# Mutations in a nanobody designed against a DUF5666 domain-containing protein

An arginine on a β-strand, with glutamates a little further along the chain, marked the site studied here on a DUF5666 domain-containing protein from an Armatimonadota bacterium. The binder was a 113-residue nanobody (VHH). All structures and outcomes were computed, so statements about binding reflect the predicted quality of the interface and were not tested by experiment.

Target sequence: MLRKWLWLGVLAVATSAFAQTYTVQGSAGWGTAVNENGKPGFFRYEVKKIINNDTQKVALQGFFHFTAVNREERTEATVSLVKLTAYGQRITENEKVAEFKGLAVLSVVSPRGGKRVRGEVTVVVKDNRAPNVQEGAPDEILVRFVAGDSTKPFVFKGKVVRGDIVIFERHFPR

Starting nanobody: QVQLVESGGGLVQPGRSLRLSCAASGYTFSFLYMAWYRQAPGKQRELVASILPDGSTNYADSVKGRFTISRDNGKNTVYLQMNSLKPEDTAVYYCNVLLGDYWGQGTQVTVSS

Structure prediction before any mutation:
Amino acid sequence: MLRKWLWLGVLAVATSAFAQTYTVQGSAGWGTAVNENGKPGFFRYEVKKIINNDTQKVALQGFFHFTAVNREERTEATVSLVKLTAYGQRITENEKVAEFKGLAVLSVVSPRGGKRVRGEVTVVVKDNRAPNVQEGAPDEILVRFVAGDSTKPFVFKGKVVRGDIVIFERHFPR
Amino acid sequence: QVQLVESGGGLVQPGRSLRLSCAASGYTFSFLYMAWYRQAPGKQRELVASILPDGSTNYADSVKGRFTISRDNGKNTVYLQMNSLKPEDTAVYYCNVLLGDYWGQGTQVTVSS
């Protein structure tokens, strides 16, 4: 079995090497959120911060895709992460929240044509709903994109009506 | 390099009010999540209140209805209005910015008759 063999293989390999210890903090999600105006946003992402506990070096990895639809304006706006540049999270008894930032592209398609612009995205997600909780607040997503020195950001804030958001931390043993 | 500076703490009698301020400098583009924590002597640091840029808030049960968090996005500043203070609110209050995990040095609040 791969995990049992991995433990046995790690004992065979890891007893011959002092494997570094790592902390992985991250968030993943998929689904549909709805803003206060009833407009949908579709998201899929996985982002991670990998911390080498021995050297304190950090690696950031992931992807993020978000599409907002406005049927009245016949407009579709997609934010796609190009490079994750920062990630942070807080897990407490009362709150699971993550914020991440990166270089991104906003693509807008409308009856007047398409446009693509480079900028920076910042995303906040809240993991409010435990797997077996029938009650409680839904998961939340906030997406903010700013192009260059623009003063008018693209913003979507919604509650997840389908799908899930997970915020996690994992420690790899020595 | 982000620096957080808390102010507004002090010694007050029960039932009085204080307003805490936290100014962030060195990272001005987009702090989307900001919070107040507190730590009483001999206890763990606990979340008091948090706020998003649109004014969405979260509060610890022990302070709901008495404390109000607010923010000024133009100044990268978060506030904590503390009304009807109780001896149990005695703690060092810390400002936090989630992204980057920045903390201030704290401001002491003491509620004593």
């Amino acid at each position: 079995m791969l995990r049992k063999w991995l433990w046995l293989g790690v004992l065979a390999v890891a007893t011959s090497a002092f494997a570094q210890t790592y902390t992985v903090q991250g968030s993943a999600g998929w689904g549909t959120a709805v803003n206060e105006n009833g407009k949908p946003g579709f998201f899929r992402y996985e982002v991670k911060k990998i911390i080498n506990n021995d050297t304190q070096k950090v690696a950031l990895q992931g992807f993020f895709h978000f599409t907002a639809v406005n049927r009245e304006e016949r407009t579709e706006a997609t934010v796609s992460l190009v490079k994750l540049t920062a990630y942070g999270q807080r897990i407490t008894e009362n709150e699971k929240v993550a914020e991440f930032k990166g270089l991104a592209v906003l693509s807008v398609v409308s009856p007047r044509g398409g446009k693509r612009v480079r900028g920076e995205v910042t995303v906040v997600v809240k993991d409010n709903r435990a797997p077996n909780v029938q009650e409680g607040a839904p998961d939340e997503i906030l997406v903010r994109f700013v192009a260059g020195d623009s003063t008018k950001p693209f913003v979507f804030k919604g509650k997840v009506v389908r799908g899930d958001i997970v915020i996690f931390e994992r420690h790899f043993p020595r | 390099q982000v620096q957080l500076v808390e102010s507004g703490g002090g010694l007050v009698q029960p039932g009085r009010s204080l307003r805490l301020s936290c100014a962030a400098s060195g990272y001005t583009f987009s702090f989307l999540y900001m919070a107040w924590y507190r730590q009483a002597p001999g206890k763990q640091r606990e979340l008091v209140a948090s706020i998003l840029p649109d004014g969405s808030t979260n509060y610890a049960d022990s302070v709901k209805g008495r404390f109000t968090i607010s923010r000024d996005n133009g100044k990268n500043t978060v506030y904590l209005q503390m009304n009807s203070l109780k001896p149990e609110d005695t703690a060092v209050y810390y400002c936090n910015v989630l992204l980057g995990d920045y903390w201030g040095q704290g401001t002491q609040v003491t509620v004593s008759s």

Residues were numbered sequentially along each chain, not by an antibody scheme. Every mutation was in the nanobody, and each variant was built on and compared with the best design up to that point, called the working design.

In the starting model, the target's Arg90 was met by the nanobody's Tyr37, Asn96 and Asp101, and the target's Glu95 by its Tyr33, Leu47 and Ser50. CDR3 lay across the strands carrying target residues 86 to 101, while CDR2 reached the target's Val124, Lys126 and Lys157.

## Variant 1: Leu98Thr/Leu99Trp

The double mutation Leu98Thr/Leu99Trp ranked worse than the starting design and was dropped. In CDR3, Leu98 had rested against the target's Gly88, Gln89, Arg90, Val97 and Ala98, and Leu99 against its Ala86, Tyr87, Glu99 and Lys101. The variant could not be placed reliably on the target. A smaller, more polar residue beside a much bulkier one may have spoiled the loop's fit, but their effects were not separable here.

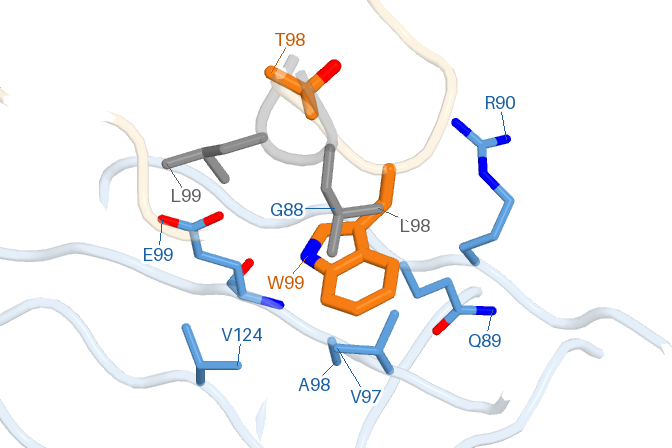
Leu98Thr/Leu99Trp overlaid on the earlier design's pose near the target's Gly88, Arg90, Val97 and Glu99, with old side chains in gray, new ones in orange and target residues in blue. Throughout, dashed lines are the polar contacts of just the one model drawn; the discussion ignores those that don't recur across predictions.

## Variant 2: Leu98Trp/Asp101Trp

Predicted affinity fell with Leu98Trp/Asp101Trp, and the starting design was retained. The pair put large indole rings into CDR3 and removed the carboxylate that had formed a salt bridge with the target's Arg90. No trustworthy binding mode emerged, so crowding and the lost charge pair both remained possible causes.

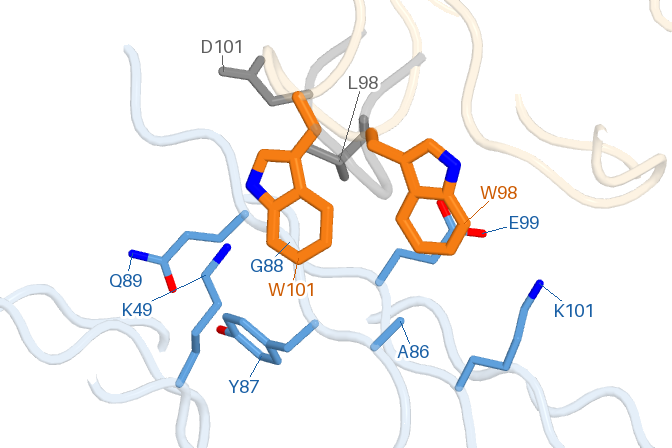
Leu98Trp/Asp101Trp superimposed on the earlier design's pose, with the target's Tyr87, Gly88, Gln89 and Glu99.

## Variant 3: Pro53Ser/Asp54Glu

In CDR2, Pro53Ser/Asp54Glu had a positive predicted effect, and this variant became the working design. Ser53, like the proline, only grazed the target's Leu142. Glu54 leaned against that leucine and gave up the aspartate's salt bridge with the target's Lys157. The nanobody's Leu52 gained contact with Leu142 and its Leu98 with the target's Glu99, while hydrogen bonds from Tyr37 to target Arg90 and from Ser56 to target Lys157 disappeared. Closer packing may have outweighed these polar losses, though neither mutation could be credited alone.

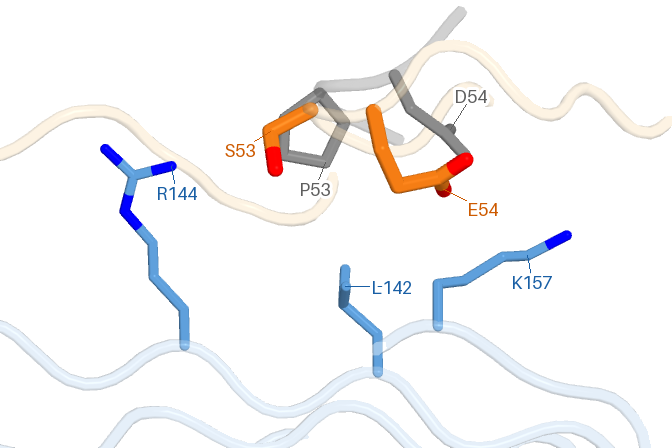
Pro53Ser/Asp54Glu beside the target's Leu142, Arg144 and Lys157.

## Variant 4: Phe29Asn/Leu98Phe

Phe29Asn/Leu98Phe ranked worse and was not kept. Phe98 touched the same target residues as the leucine. In CDR1, Asn29 exchanged faint contacts with the target's Lys101 and Glu120 for equally faint ones with Arg144 and Val146. The nanobody even gained hydrogen bonds, from the Ser30 backbone to target Arg144 and from Tyr37 to target Arg90, so the contacts did not explain the decline.

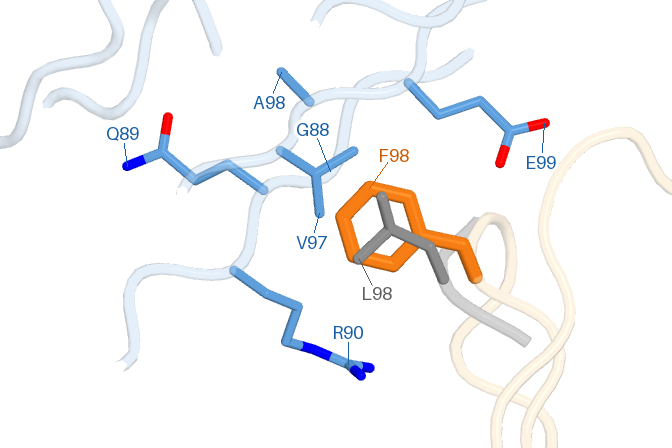
Leu98Phe among the target's Gly88, Gln89, Arg90, Val97, Ala98 and Glu99.

## Variant 5: Leu52Asp/Leu98His

With Leu52Asp/Leu98His, predicted affinity fell sharply, leaving the working design unchanged. Leu52 had covered the target's Val124, Lys126 and Leu142, and Leu98 the patch around its Gly88 and Val97. The variant's position on the target was uncertain. Both mutations put polar groups where a leucine had been in contact, and burying such groups without suitable partners was a plausible cost.

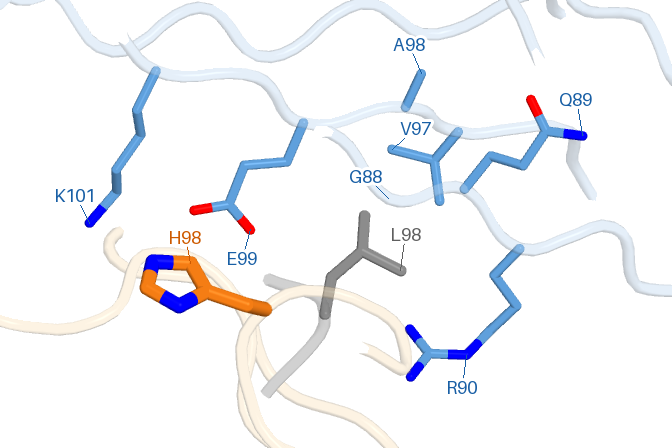
Leu98His with the target's Gly88, Gln89, Arg90, Val97 and Glu99.

## Variant 6: Leu32Ile/Asp101Tyr

The predicted effect of Leu32Ile/Asp101Tyr was strongly negative, and the pair was discarded. By this stage, Leu32 of CDR1 lay against the target's Thr122, Val124, Leu142 and Arg144. Isoleucine kept the hydrophobicity but moved the branch closer to the backbone, while tyrosine could not reproduce the salt bridge from Asp101 to target Arg90. The complex was not modelled with confidence, and either mutation could have been responsible.

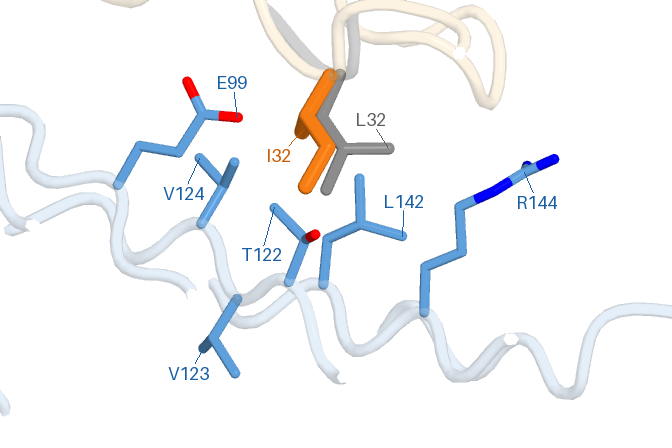
Leu32Ile overlaid on the earlier design's pose, near the target's Thr122, Val124, Leu142 and Arg144.

## Variant 7: Phe29Asp

Phe29Asp ranked better and was carried forward. The phenylalanine had only brushed the target's Lys101 and Glu120, whereas Asp29 made a hydrogen bond through its backbone to the target's Arg144. Exchanging a little-used aromatic ring for a negative charge near basic target residues may have helped CDR1 settle, although no salt bridge appeared.

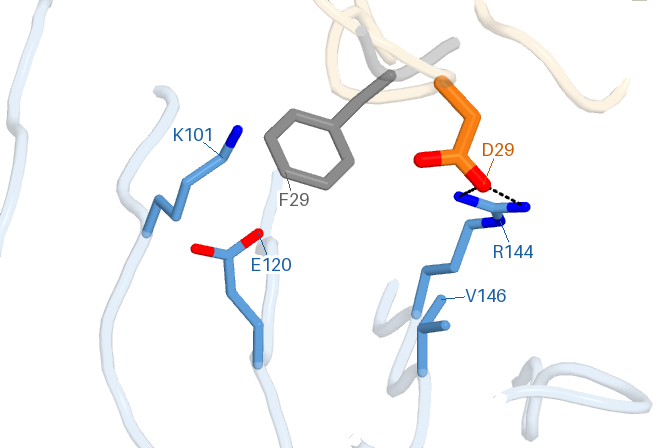
Phe29Asp with the target's Lys101, Glu120, Arg144 and Val146.

## Variant 8: Leu98Thr

On its own, Leu98Thr caused a large fall in predicted affinity and was rejected. The leucine had spanned the target's Gly88 to Arg90 and Val97 to Glu99, and with threonine no dependable arrangement of the complex was found. Glycine and alanine leave room on a sheet's surface that a partner's side chain can occupy, and the short, partly polar threonine probably filled it poorly. This mutation might also have been enough to account for variant 1.

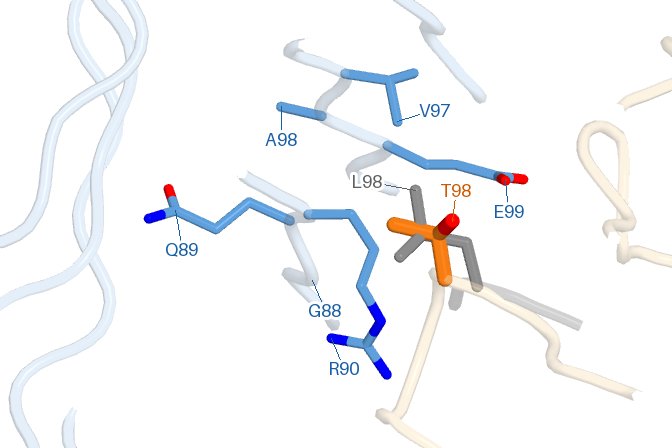
Leu98Thr facing the target's Gly88, Gln89, Arg90, Val97, Ala98 and Glu99.

## Variant 9: Leu99Tyr

Leu99Tyr ranked worse, so Leu99 stayed. The tyrosine kept contact with the target's Ala86, Tyr87 and Glu99 and added a hydrogen bond to that glutamate, but no longer touched its Lys101. Elsewhere, the nanobody's Leu32 reached target Glu99 and its Trp103 reached target Arg90, while Leu98 lost target Gln89. The larger ring may have shifted CDR3 at a cost that the new contacts did not repay.

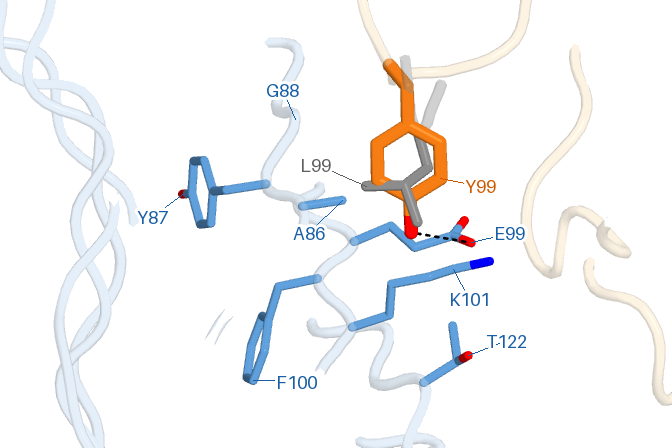
Leu99Tyr near the target's Ala86, Tyr87, Glu99 and Lys101.

## Variant 10: Leu52Gln/Ser53Ile

Predicted affinity fell steeply for Leu52Gln/Ser53Ile, and neither mutation was adopted. Leu52 had pressed against the target's Lys126 and Leu142, but the glutamine only skimmed these and their neighbours. Ile53 picked up target Arg144 and Leu32 picked up target Glu99, while the nanobody's Glu54 lost target Leu142. Looser hydrophobic packing by CDR2 was a likely explanation, with the share of each mutation unknown.

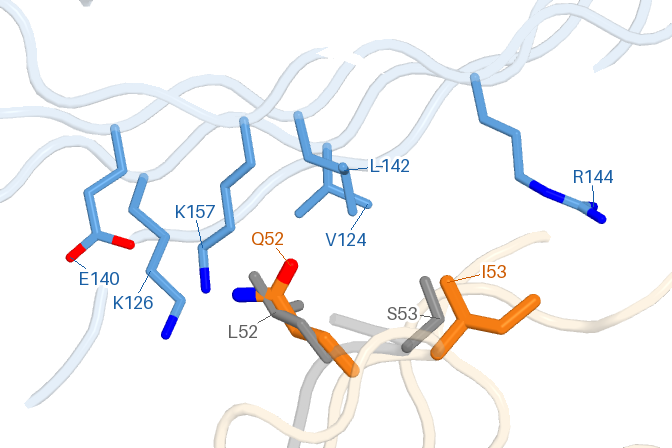
Leu52Gln/Ser53Ile with the target's Val124, Lys126, Leu142, Arg144 and Lys157.

## Variant 11: Tyr27Gly/Glu54Asp

Tyr27Gly/Glu54Asp ranked better and became the working design. Position 27 in CDR1 made no persistent contact with the target as either residue. Glu54 had been lying against the target's Leu142 and Lys157, and the return to aspartate gave up the leucine contact but restored the salt bridge with the lysine. That charge pair may have contributed, as may a more flexible CDR1. Since the opposite exchange had also been part of an improved variant, no firm preference between the two acids was established.

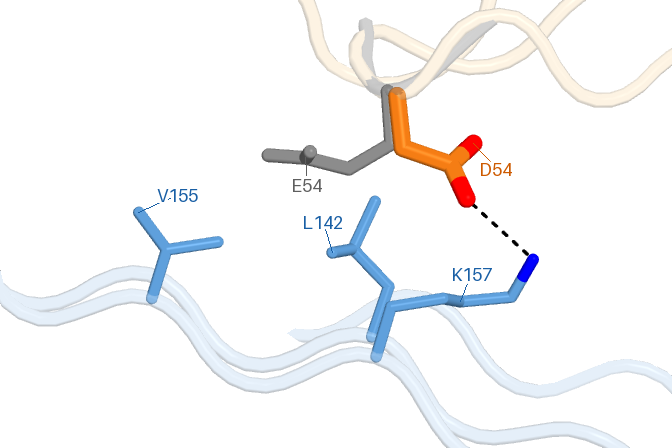
Glu54Asp beside the target's Leu142, Val155 and Lys157.

## Variant 12: Leu52Trp

Leu52Trp had a strongly negative predicted effect and was set aside. The tryptophan retained the leucine's contacts with the target's Val124, Lys126 and Leu142 and spread onto its Val125, Glu140 and Lys157. Wider contact therefore did not mean a better fit. The rigid ring may have been too large for this spot, or may have shielded charged target residues from water.

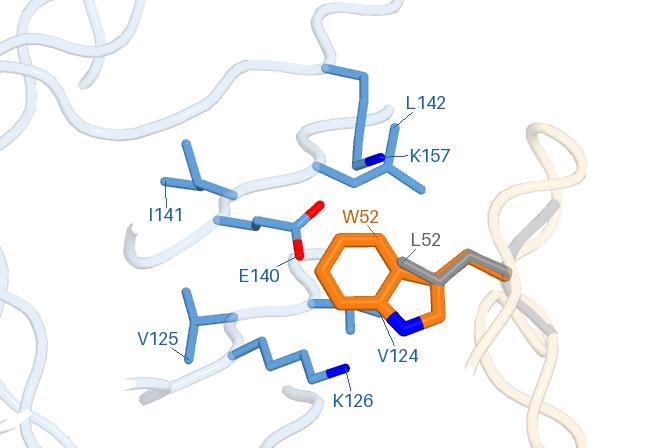
Leu52Trp against the target's Val124, Lys126, Glu140, Leu142 and Lys157.

## Variant 13: Tyr33Arg

In CDR1, Tyr33Arg ranked far worse, and the tyrosine was retained. Tyr33 had hydrogen-bonded to the target's Glu95 while lying against it and Val97. Arginine kept the valine contact, formed a salt bridge with Glu95 and made a backbone hydrogen bond to the target's Glu99. However, the nanobody's Leu47 and Ser50 both lost Glu95, and its Tyr37 switched from target Arg90 to that glutamate. The new charge pair apparently came at the expense of the surrounding network.

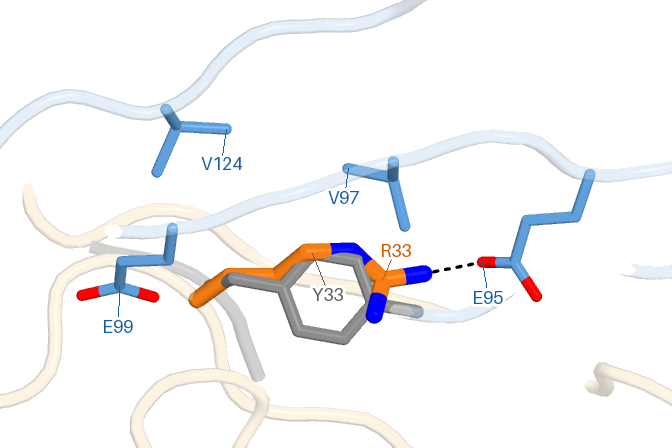
Tyr33Arg with the target's Glu95, Val97, Glu99 and Val124.

## Variant 14: Ser30Thr

Predicted affinity rose with Ser30Thr, which entered the working design. Both serine and threonine at this CDR1 position made only glancing contact with the target's Arg144. A backbone hydrogen bond to the target's Glu99 was lost from the nanobody's Leu32 and gained by its Leu99. The added methyl group may have adjusted the loop, but the contacts gave no clear reason for the gain.

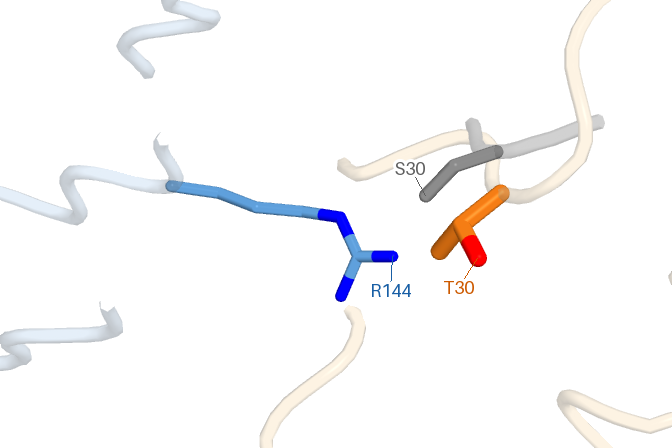
Ser30Thr next to the target's Arg144.

## Variant 15: Tyr33Met/Leu98Thr

Tyr33Met/Leu98Thr ranked far worse and was not carried forward. Methionine lacked the hydroxyl with which Tyr33 could bond to the target's Glu95, and threonine again shortened the side chain facing the target's Gly88 and Val97. The variant could not be positioned with confidence. Because Leu98Thr alone had already been strongly unfavorable, the result said little about methionine.

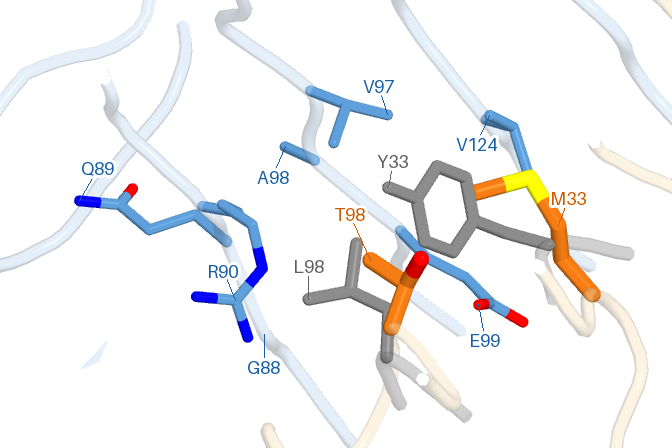
Tyr33Met/Leu98Thr near the target's Gly88, Arg90, Val97, Glu99 and Val124.

## Final design

Variant 14 was the best design overall, with a confidently predicted interface, and it ranked far better than the start. Its net mutations were Tyr27Gly/Phe29Asp/Ser30Thr/Pro53Ser, position 54 having returned to aspartate.

Final nanobody: QVQLVESGGGLVQPGRSLRLSCAASGGTDTFLYMAWYRQAPGKQRELVASILSDGSTNYADSVKGRFTISRDNGKNTVYLQMNSLKPEDTAVYYCNVLLGDYWGQGTQVTVSS

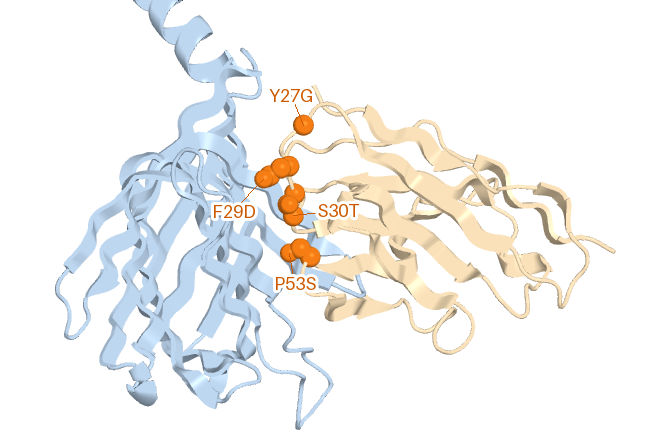
The whole final complex, with the target in pale blue, the nanobody in pale orange and side chains that differ from the start as orange spheres.

## What the predictions favored at this site

The predictions favored medium-sized aliphatic side chains on the target's strands. The nanobody's Leu98 covered the target's Gly88 and Val97, Leu99 lay by its Ala86 and Tyr87, and Leu32 and Leu52 shared the patch around its Val124 and Leu142. Single mutations supported leucine at positions 52, 98 and 99, whereas position 32 was changed only in a pair.

The target's charged residues were met by polar groups. Its Arg90 formed a salt bridge with the nanobody's Asp101 and hydrogen bonds with Tyr37 and Asn96, with Trp103 alongside. Its Glu95 was hydrogen-bonded to the nanobody's Tyr33, Ser50 and Asn58, and its Lys157 engaged Asp54 and Ser56. Several of these partners were never varied, so their importance was inferred from the model.

The mutations to avoid, according to the predictions, were polar or aromatic replacements for leucines 52, 98 and 99, arginine at position 33 and, less certainly, aromatic replacements for Asp101. The retained mutations all lay at the margins of the interface in CDR1 and CDR2, with aspartate at 29 and threonine at 30 each favored individually, and they left the central side chains intact.